User: The target is a bacterial Rrf2 family transcriptional regulator.

Target sequence: MNLEFNIAVHVLTFLSRHSSERFSSSELASKVCVNPVQLRKVTGKLLENNYITTQKGKYGGYSINGNVLDTPLSEIFKLFTANKSFGRIYTGTTNSECKISNEMRRVMSNYHEKEFEVLESFYQNIFIENILNDILMEGYNEKI

Starting minibinder: NPLTPEEQAARTARLLKRFEEVVAARPGLSAIEKFNLFADFADENGFTPEDYMQVWAAFFAGQ

A model of the two together, with the target as the first chain:
């Protein structure tokens, strides 16, 4: 799991809860408590994939695009995980006389692919609605 | 002092009926609007986590 995936889920749940409102980039970054540069990278991908919309002008800003409550987290996970550079994660080289170093990248990439499949399967039955419900349910302190 | 299961069930039924009336008064709600109306209703009526879980399941499973 990475920070961008978490930011994306936070943005989608926040905007869904406030579906009649629009938020500037700075307002949204403040509300989700993240660095504005990281936020814009995430909202850029969400815009590109039509999860959110934007309007220009004084009353503009980001808003949810339709109903995303039934979106599985696996879709969001794939969006923010599948673009990771394969080489940035692994050690080793193909130019070594050392068998361990020569094969490490290939062997570990196979394990990484299986790990990704497990995580994707885990998230495929967890929906934005579930996250929002869990947040709202656990936020209630009052008991009769 | 948590409610007994019987007390919780009675409370769940009461809250569900009231929420159904709130929704019935507002024709044409989208799914996300209905969700947000539920969240507002939960705030206004002091839902416990058990209230939220049971009333949500009863209303949205039947929809």
């Amino acid at each position: 799991m990475n920070l961008e995936f978490n930011i994306a889920v936070h943005v989608l749940t926040f905007l869904s809860r406030h579906s009649s409102e629009r938020f500037s980039s700075s307002e949204l970054a403040s509300k989700v408590c993240v660095n504005p540069v990281q936020l814009r990278k995430v909202t850029g991908k969400l815009l590109e994939n039509n999860y959110i919309t934007t309007q220009k002008g004084k009353y503009g800003g980001y808003s949810i695009n339709g109903n995303v409550l039934d979106t599985p987290l696996s879709e969001i996970f794939k969006l923010f995980t599948a673009n990771k550079s394969f080489g940035r994660i692994y050690t080793g080289t193909t130019n070594s006389e050392c068998k361990i170093s020569n094969e490490m990248r290939r062997v570990m990439s196979n394990y990484h692919e299986k790990e990704f499949e497990v995580l994707e399967s885990f998230y495929q039955n967890i929906f934005i609605e579930n996250i929002l419900n869990d947040i709202l349910m656990e936020g209630y302190n009052e008991k009769i | 002092n948590p409610l007994t299961p019987e007390e919780q069930a009675a409370r769940t039924a009461r809250l569900l009926k009231r929420f159904e009336e709130v929704v019935a008064a507002r024709p044409g709600l989208s799914a996300i609007e209905k969700f947000n109306l539920f969240a507002d209703f939960a705030d206004e009526n002091g839902f416990t986590p058990e209230d939220y879980m049971q009333v949500w399941a009863a209303f949205f499973a039947g929809q």

Reply: Every structure and outcome here reflects a computed view of the interface, not a laboratory measurement.

User: What does A42L+F47R do to the starting binder?

Reply: It is predicted to be very harmful. Binder A42, in helix 2, and F47, in the following loop, both rest against target Y140, and the mutant has no reliable placement. Crowding that tyrosine or replacing its aromatic neighbor with a charge could be responsible.

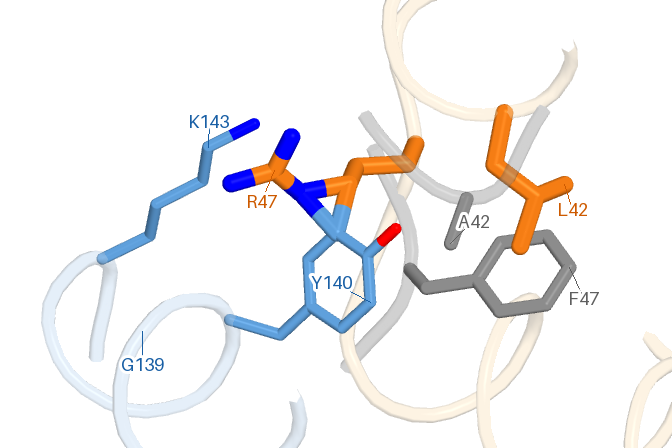
A42L+F47R near target G139, Y140 and K143, with old side chains gray, new ones orange and target residues blue. Here and below, any dashes link polar atoms that lie close in one sampled model; the text counts only contacts that most of the models share.

User: What about P49K?

Reply: Computed binding goes up, making this mutant the incumbent, the design that later substitutions build on. The helix 3 proline only grazes target M137 and Y140. Lysine lies against M137 and N141 and forms a salt bridge with E138, so its reach and charge probably both help.

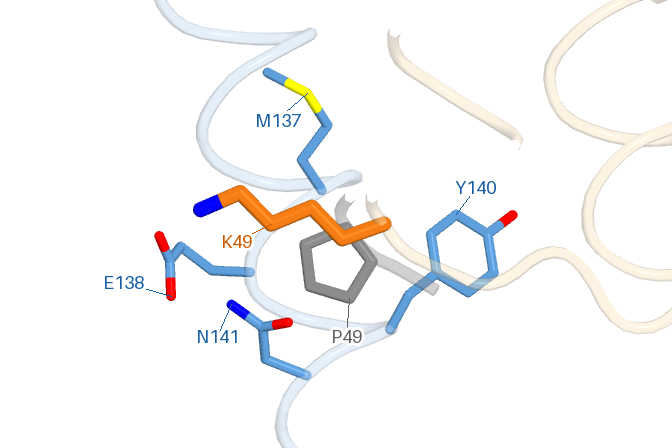
P49K beside target M137, E138, Y140 and N141.

User: How does I32L+N36E+D43G compare with that incumbent?

Reply: It is predicted to bind far worse, with no dependable pose. In the incumbent's helix 2, I32 sits against target S16, S19, N67 and L69, N36 hydrogen-bonds to S16 and S19, and D43 engages R17 and Y140. All are disturbed together, so no single substitution takes the blame.

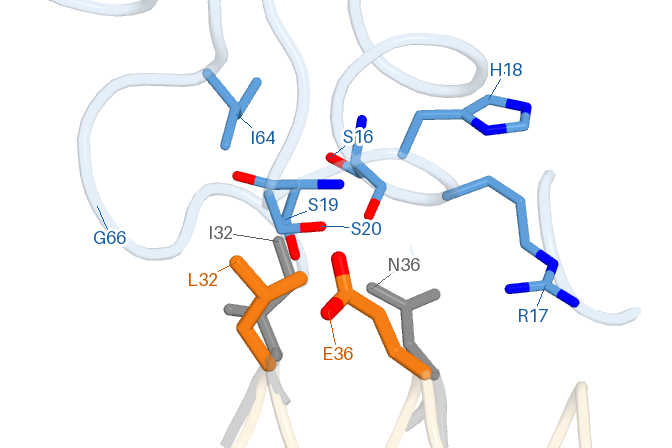
I32L+N36E, overlaid on the incumbent's pose, near target S16, R17, S19 and I64.

User: And D43E+Y52R?

Reply: This pair is predicted to destabilize the complex greatly. Glutamate keeps the charge of binder D43 but loses its bonds to target R17 and Y140. In helix 3, arginine still reaches target L136 and M137 but gives up the tyrosine's hydrogen bond to N133 and contact with Y140. Side-chain shape may matter at both sites.

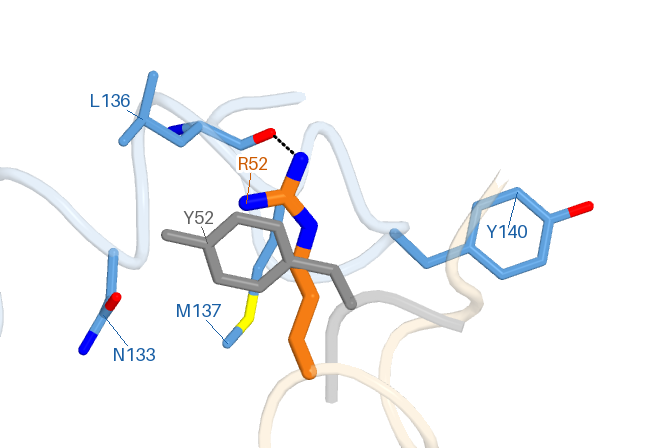
Y52R among target N133, L136, M137 and Y140.

User: What happens with A31M+A39T+Y52L?

Reply: Computed binding drops sharply, and the mutant cannot be placed with confidence. Binder A31 only skims target N67 and L69, while binder A39 touches target R17. Leucine lacks the ring and hydroxyl of binder Y52, a plausible cost, though enlarging either alanine could also hurt.

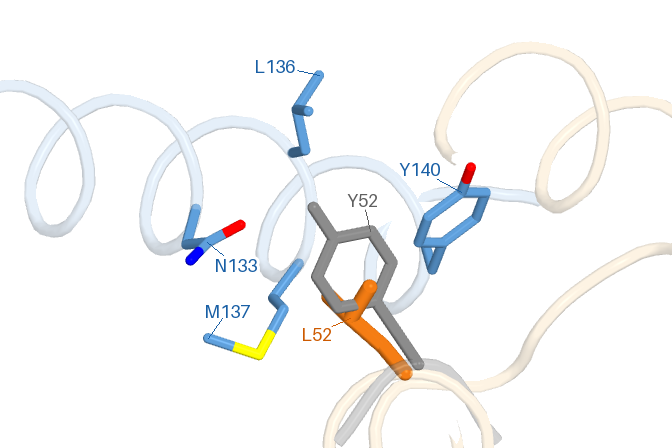
Y52L, overlaid on the incumbent's pose, with target N133, L136, M137 and Y140.

User: How does A42M+K49N+M53L fare?

Reply: It is predicted to be very harmful, leaving no trustworthy pose. Binder A42 meets target Y140, and binder K49 and M53 both lean on target M137. Asparagine cannot keep the lysine's salt bridge to target E138, but that loss is not separable from the changes in packing.

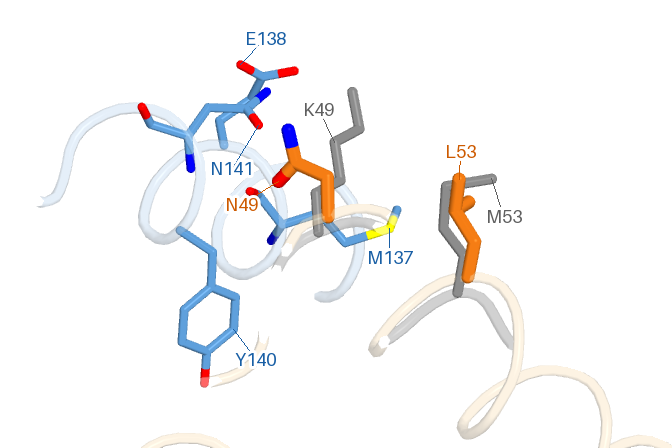
K49N+M53L, overlaid on the incumbent's pose, beside target M137, E138, Y140 and N141.

User: What about F35M alone?

Reply: The mutant is predicted to bind much worse. Binder F35, in helix 2, nestles among target L69, E129, L132, N133 and L136, and with methionine no convincing arrangement emerges. This leucine-rich patch seems to need a broad, rigid ring, which a flexible hydrophobic chain cannot imitate.

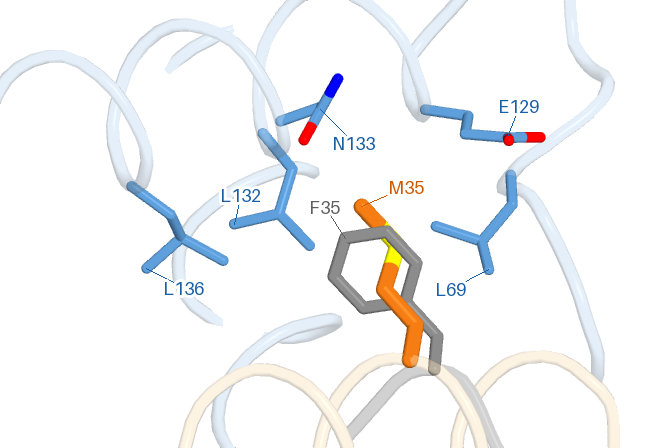
F35M among target L69, E129, L132, N133 and L136.

User: And N36Y+A39I?

Reply: Computed binding falls steeply, and the pose becomes uncertain. Binder N36 hydrogen-bonds to target S19 and the backbone of S16, and both replaced residues touch target R17. Bulkier side chains probably fit poorly where helix 2 comes this close.

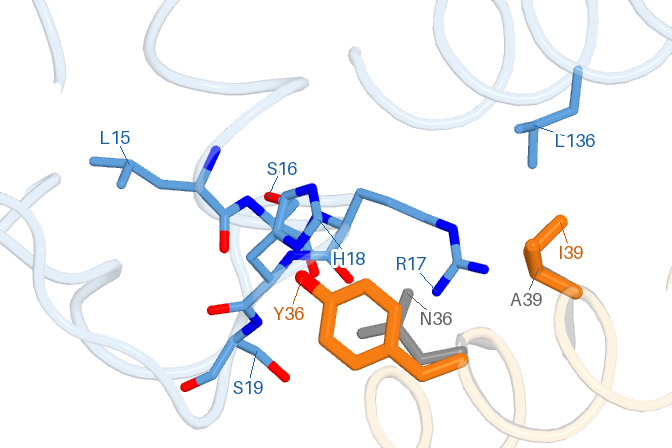
N36Y+A39I, overlaid on the incumbent's pose, near target S16, R17, S19 and L136.

User: What does A31S+Y52M+W56N do?

Reply: It is predicted to destabilize the complex severely, with no reliable placement. Binder Y52 and W56 together cover target E129, N133, L136, M137 and Y140. Removing both rings from helix 3 seems a likelier cause than changing the binder's peripheral A31, although neither effect is isolated.

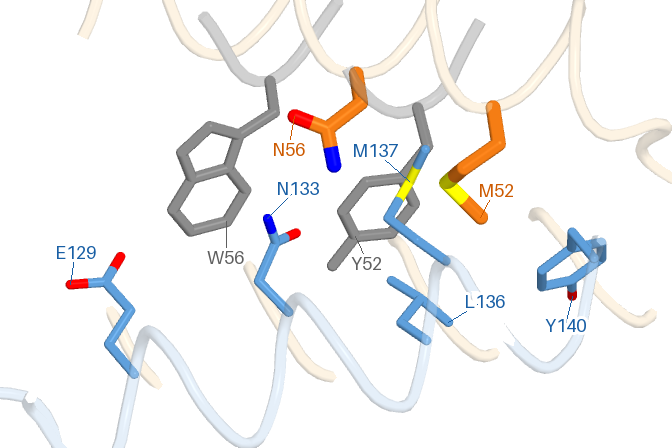
Y52M+W56N facing target E129, N133, L136, M137 and Y140.

User: How about F47I?

Reply: Computed binding goes down. In the incumbent this loop phenylalanine only brushes target Y140, and isoleucine does the same, so the contacts do not explain the loss.

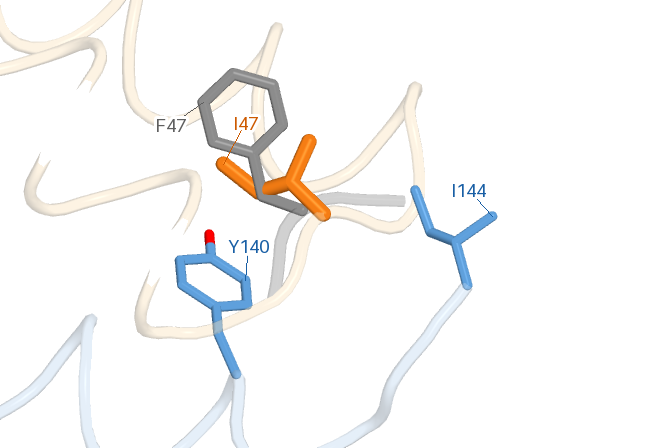
F47I near target Y140 and I144.

User: What happens with N36Q?

Reply: It is predicted to be very harmful, and no dependable pose remains. Glutamine keeps the amide but adds a methylene. The hydrogen bonds from binder N36 to target S19 and the S16 backbone probably require the shorter reach, consistent with the mutants carrying glutamate or tyrosine here.

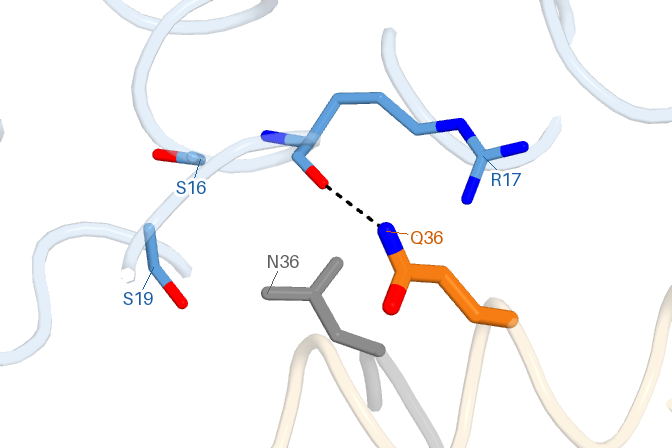
N36Q beside target S16, R17 and S19.

User: And I32V+A39P?

Reply: This mutant is predicted to bind far worse, and its position is unresolved. Valine shortens the side chain facing target S16, S19, N67 and L69. Proline replaces the alanine against target R17 and, lacking a backbone NH, may distort helix 2. Either could contribute.

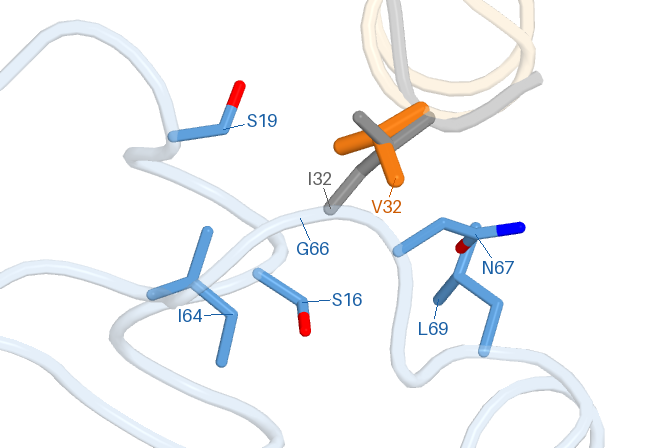
I32V near target S16, S19, N67 and L69.

User: What does T48V+F60K do?

Reply: It is predicted to stabilize the complex and becomes the incumbent. Binder T48 hardly reaches target Y140, whereas valine in this loop lies along the target's tail, N141 to I144. In helix 3, F60 has no steady partner, but lysine forms a salt bridge with target E129. Binder L3 and R11 also gain contact with target I144, although the salt bridges from binder D43 and K49 disappear. The credit cannot be divided between the substitutions.

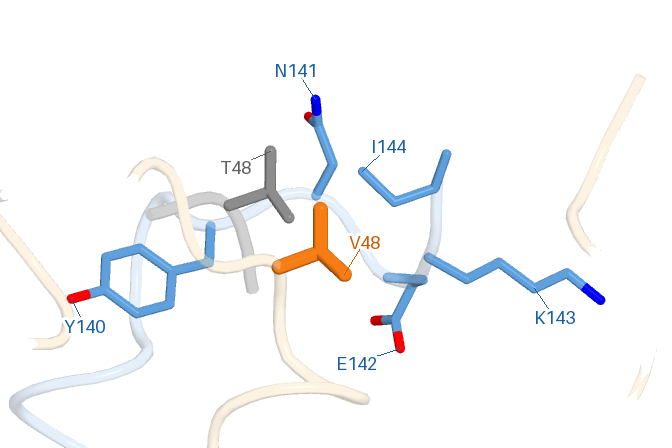
T48V alongside target Y140 through I144.

User: How does R18E+G46D+V48T compare?

Reply: It is predicted to be helpful and is carried forward as the incumbent. Binder positions 18, in helix 1, and 46, in the loop, have no lasting target contact before or after. The restored threonine keeps contact with target N141, K143 and I144, so valine is not needed for that. Binder D43 gains a backbone hydrogen bond with target Y140, and binder E50 meets target K143. The loop may settle differently, but the contacts do not show which substitution matters.

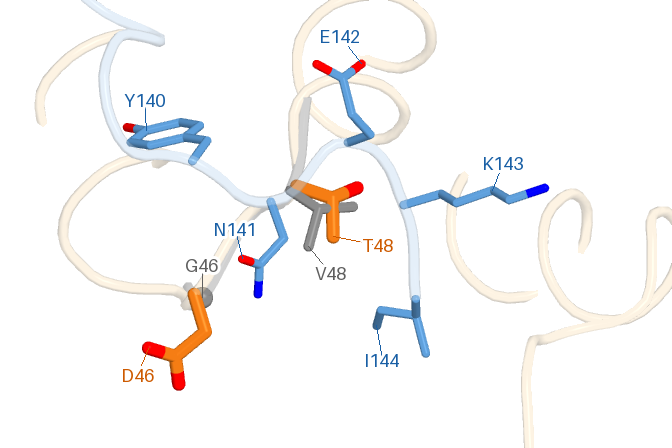
G46D+V48T beside target Y140 through I144.

User: What about L3I+R11I+T48K?

Reply: Computed binding declines. Binder L3, in the opening loop, and R11, in helix 1, both hold target I144, with L3 also bonding backbone to backbone. Neither isoleucine keeps a steady contact, and lysine at 48 merely grazes target Y140 and N141. A looser hold on the tail is the likely cost.

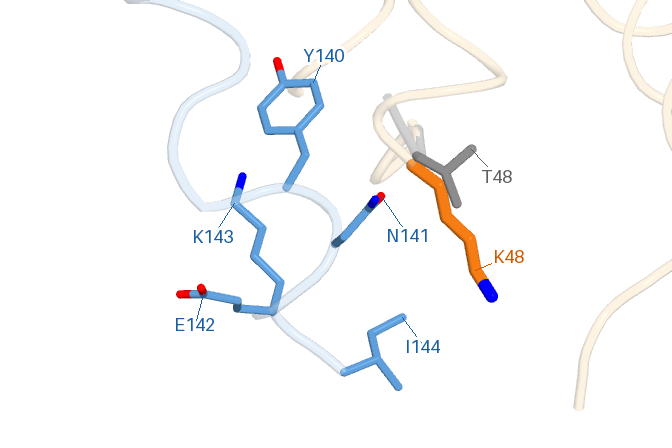
T48K near target Y140 through I144.

User: And K49R+M53D?

Reply: The pair is predicted to destabilize the complex strongly. In this incumbent, K49 pairs its backbone with target N141 and its charge with E142. Arginine keeps contact with target M137 but bridges to D134 instead. Aspartate at 53 loses M137, a nonpolar partner ill suited to a carboxylate, and binder L3 and R11 release target I144. Again, disengaging the tail may contribute.

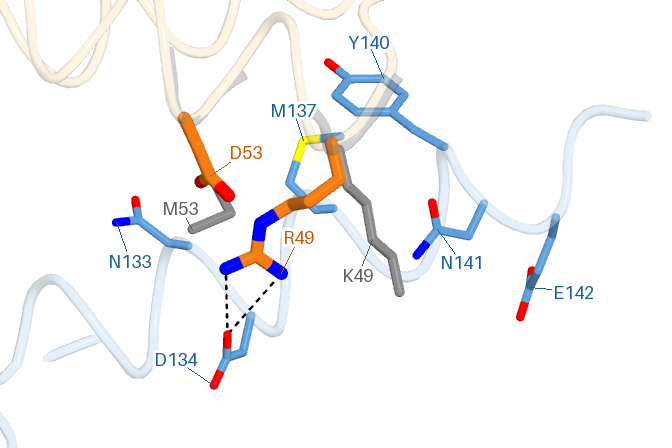
K49R+M53D with target D134, M137, N141 and E142.

User: How does I32Q fare?

Reply: It is predicted to bind worse. Glutamine stays against target S16, S19 and L69 and adds a hydrogen bond to the S16 backbone, but loses N67. Farther off, backbone bonds with target Y140 and I144 disappear. The new polar bond apparently does not make up for isoleucine's nonpolar fit.

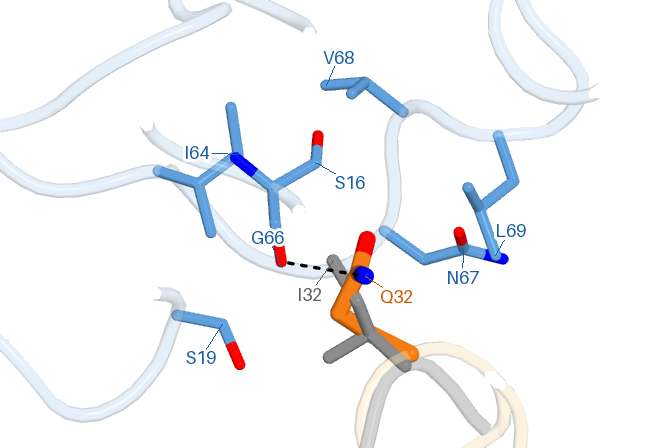
I32Q among target S16, S19, N67 and L69.

User: What does M53A do?

Reply: This substitution is predicted to be harmful. The helix 3 methionine presses against target M137, which alanine scarcely reaches, and binder T48 loses target N141. Together with the aspartate mutant, this suggests that position 53 benefits from a long nonpolar side chain.

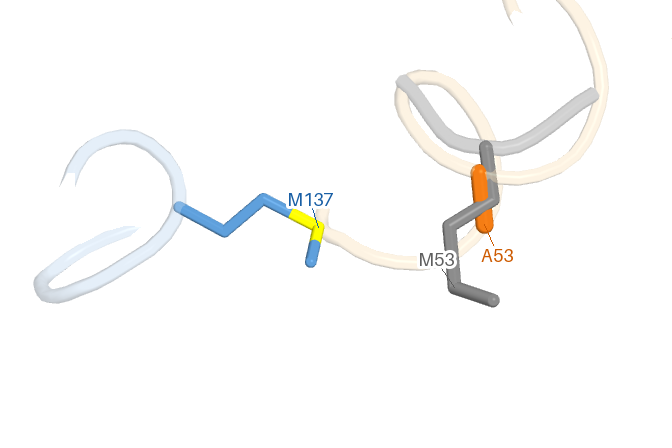
M53A opposite target M137.

User: Which design is best overall?

Reply: The incumbent carrying R18E+G46D+P49K+F60K, with position 48 back at threonine, is predicted to bind far better than the start, and its interface is modelled with confidence.

Final sequence: NPLTPEEQAARTARLLKEFEEVVAARPGLSAIEKFNLFADFADENDFTKEDYMQVWAAFKAGQ

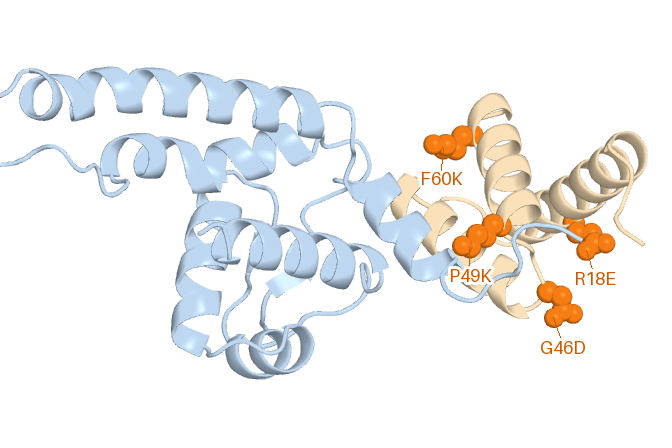
The whole final complex, with the target pale blue, the binder pale orange and side chains that differ from the start as orange spheres.

User: What does this target want from a binder?

Reply: In helix 2, the predictions favor an aromatic F35 against target L69, L132 and L136, the short amide of N36 at target S16 and S19, and a nonpolar I32 nearby. Single substitutions support each of these, as well as binder F47 in the loop and a long M53 against target M137.

They also favor lysine at binder position 49, beside the target's acidic E138 and E142. With less direct evidence, they support binder K60 and W56 at target E129, Y52 at target N133, D40 at target R17 and D43 at target Y140, while binder L3, R11 and T48 hold the target's tail.

They argue against lengthening binder N36, removing interface rings, trimming M53 or making I32 polar. Larger residues at binder A39 and A42 also look risky, though these appear only alongside other substitutions.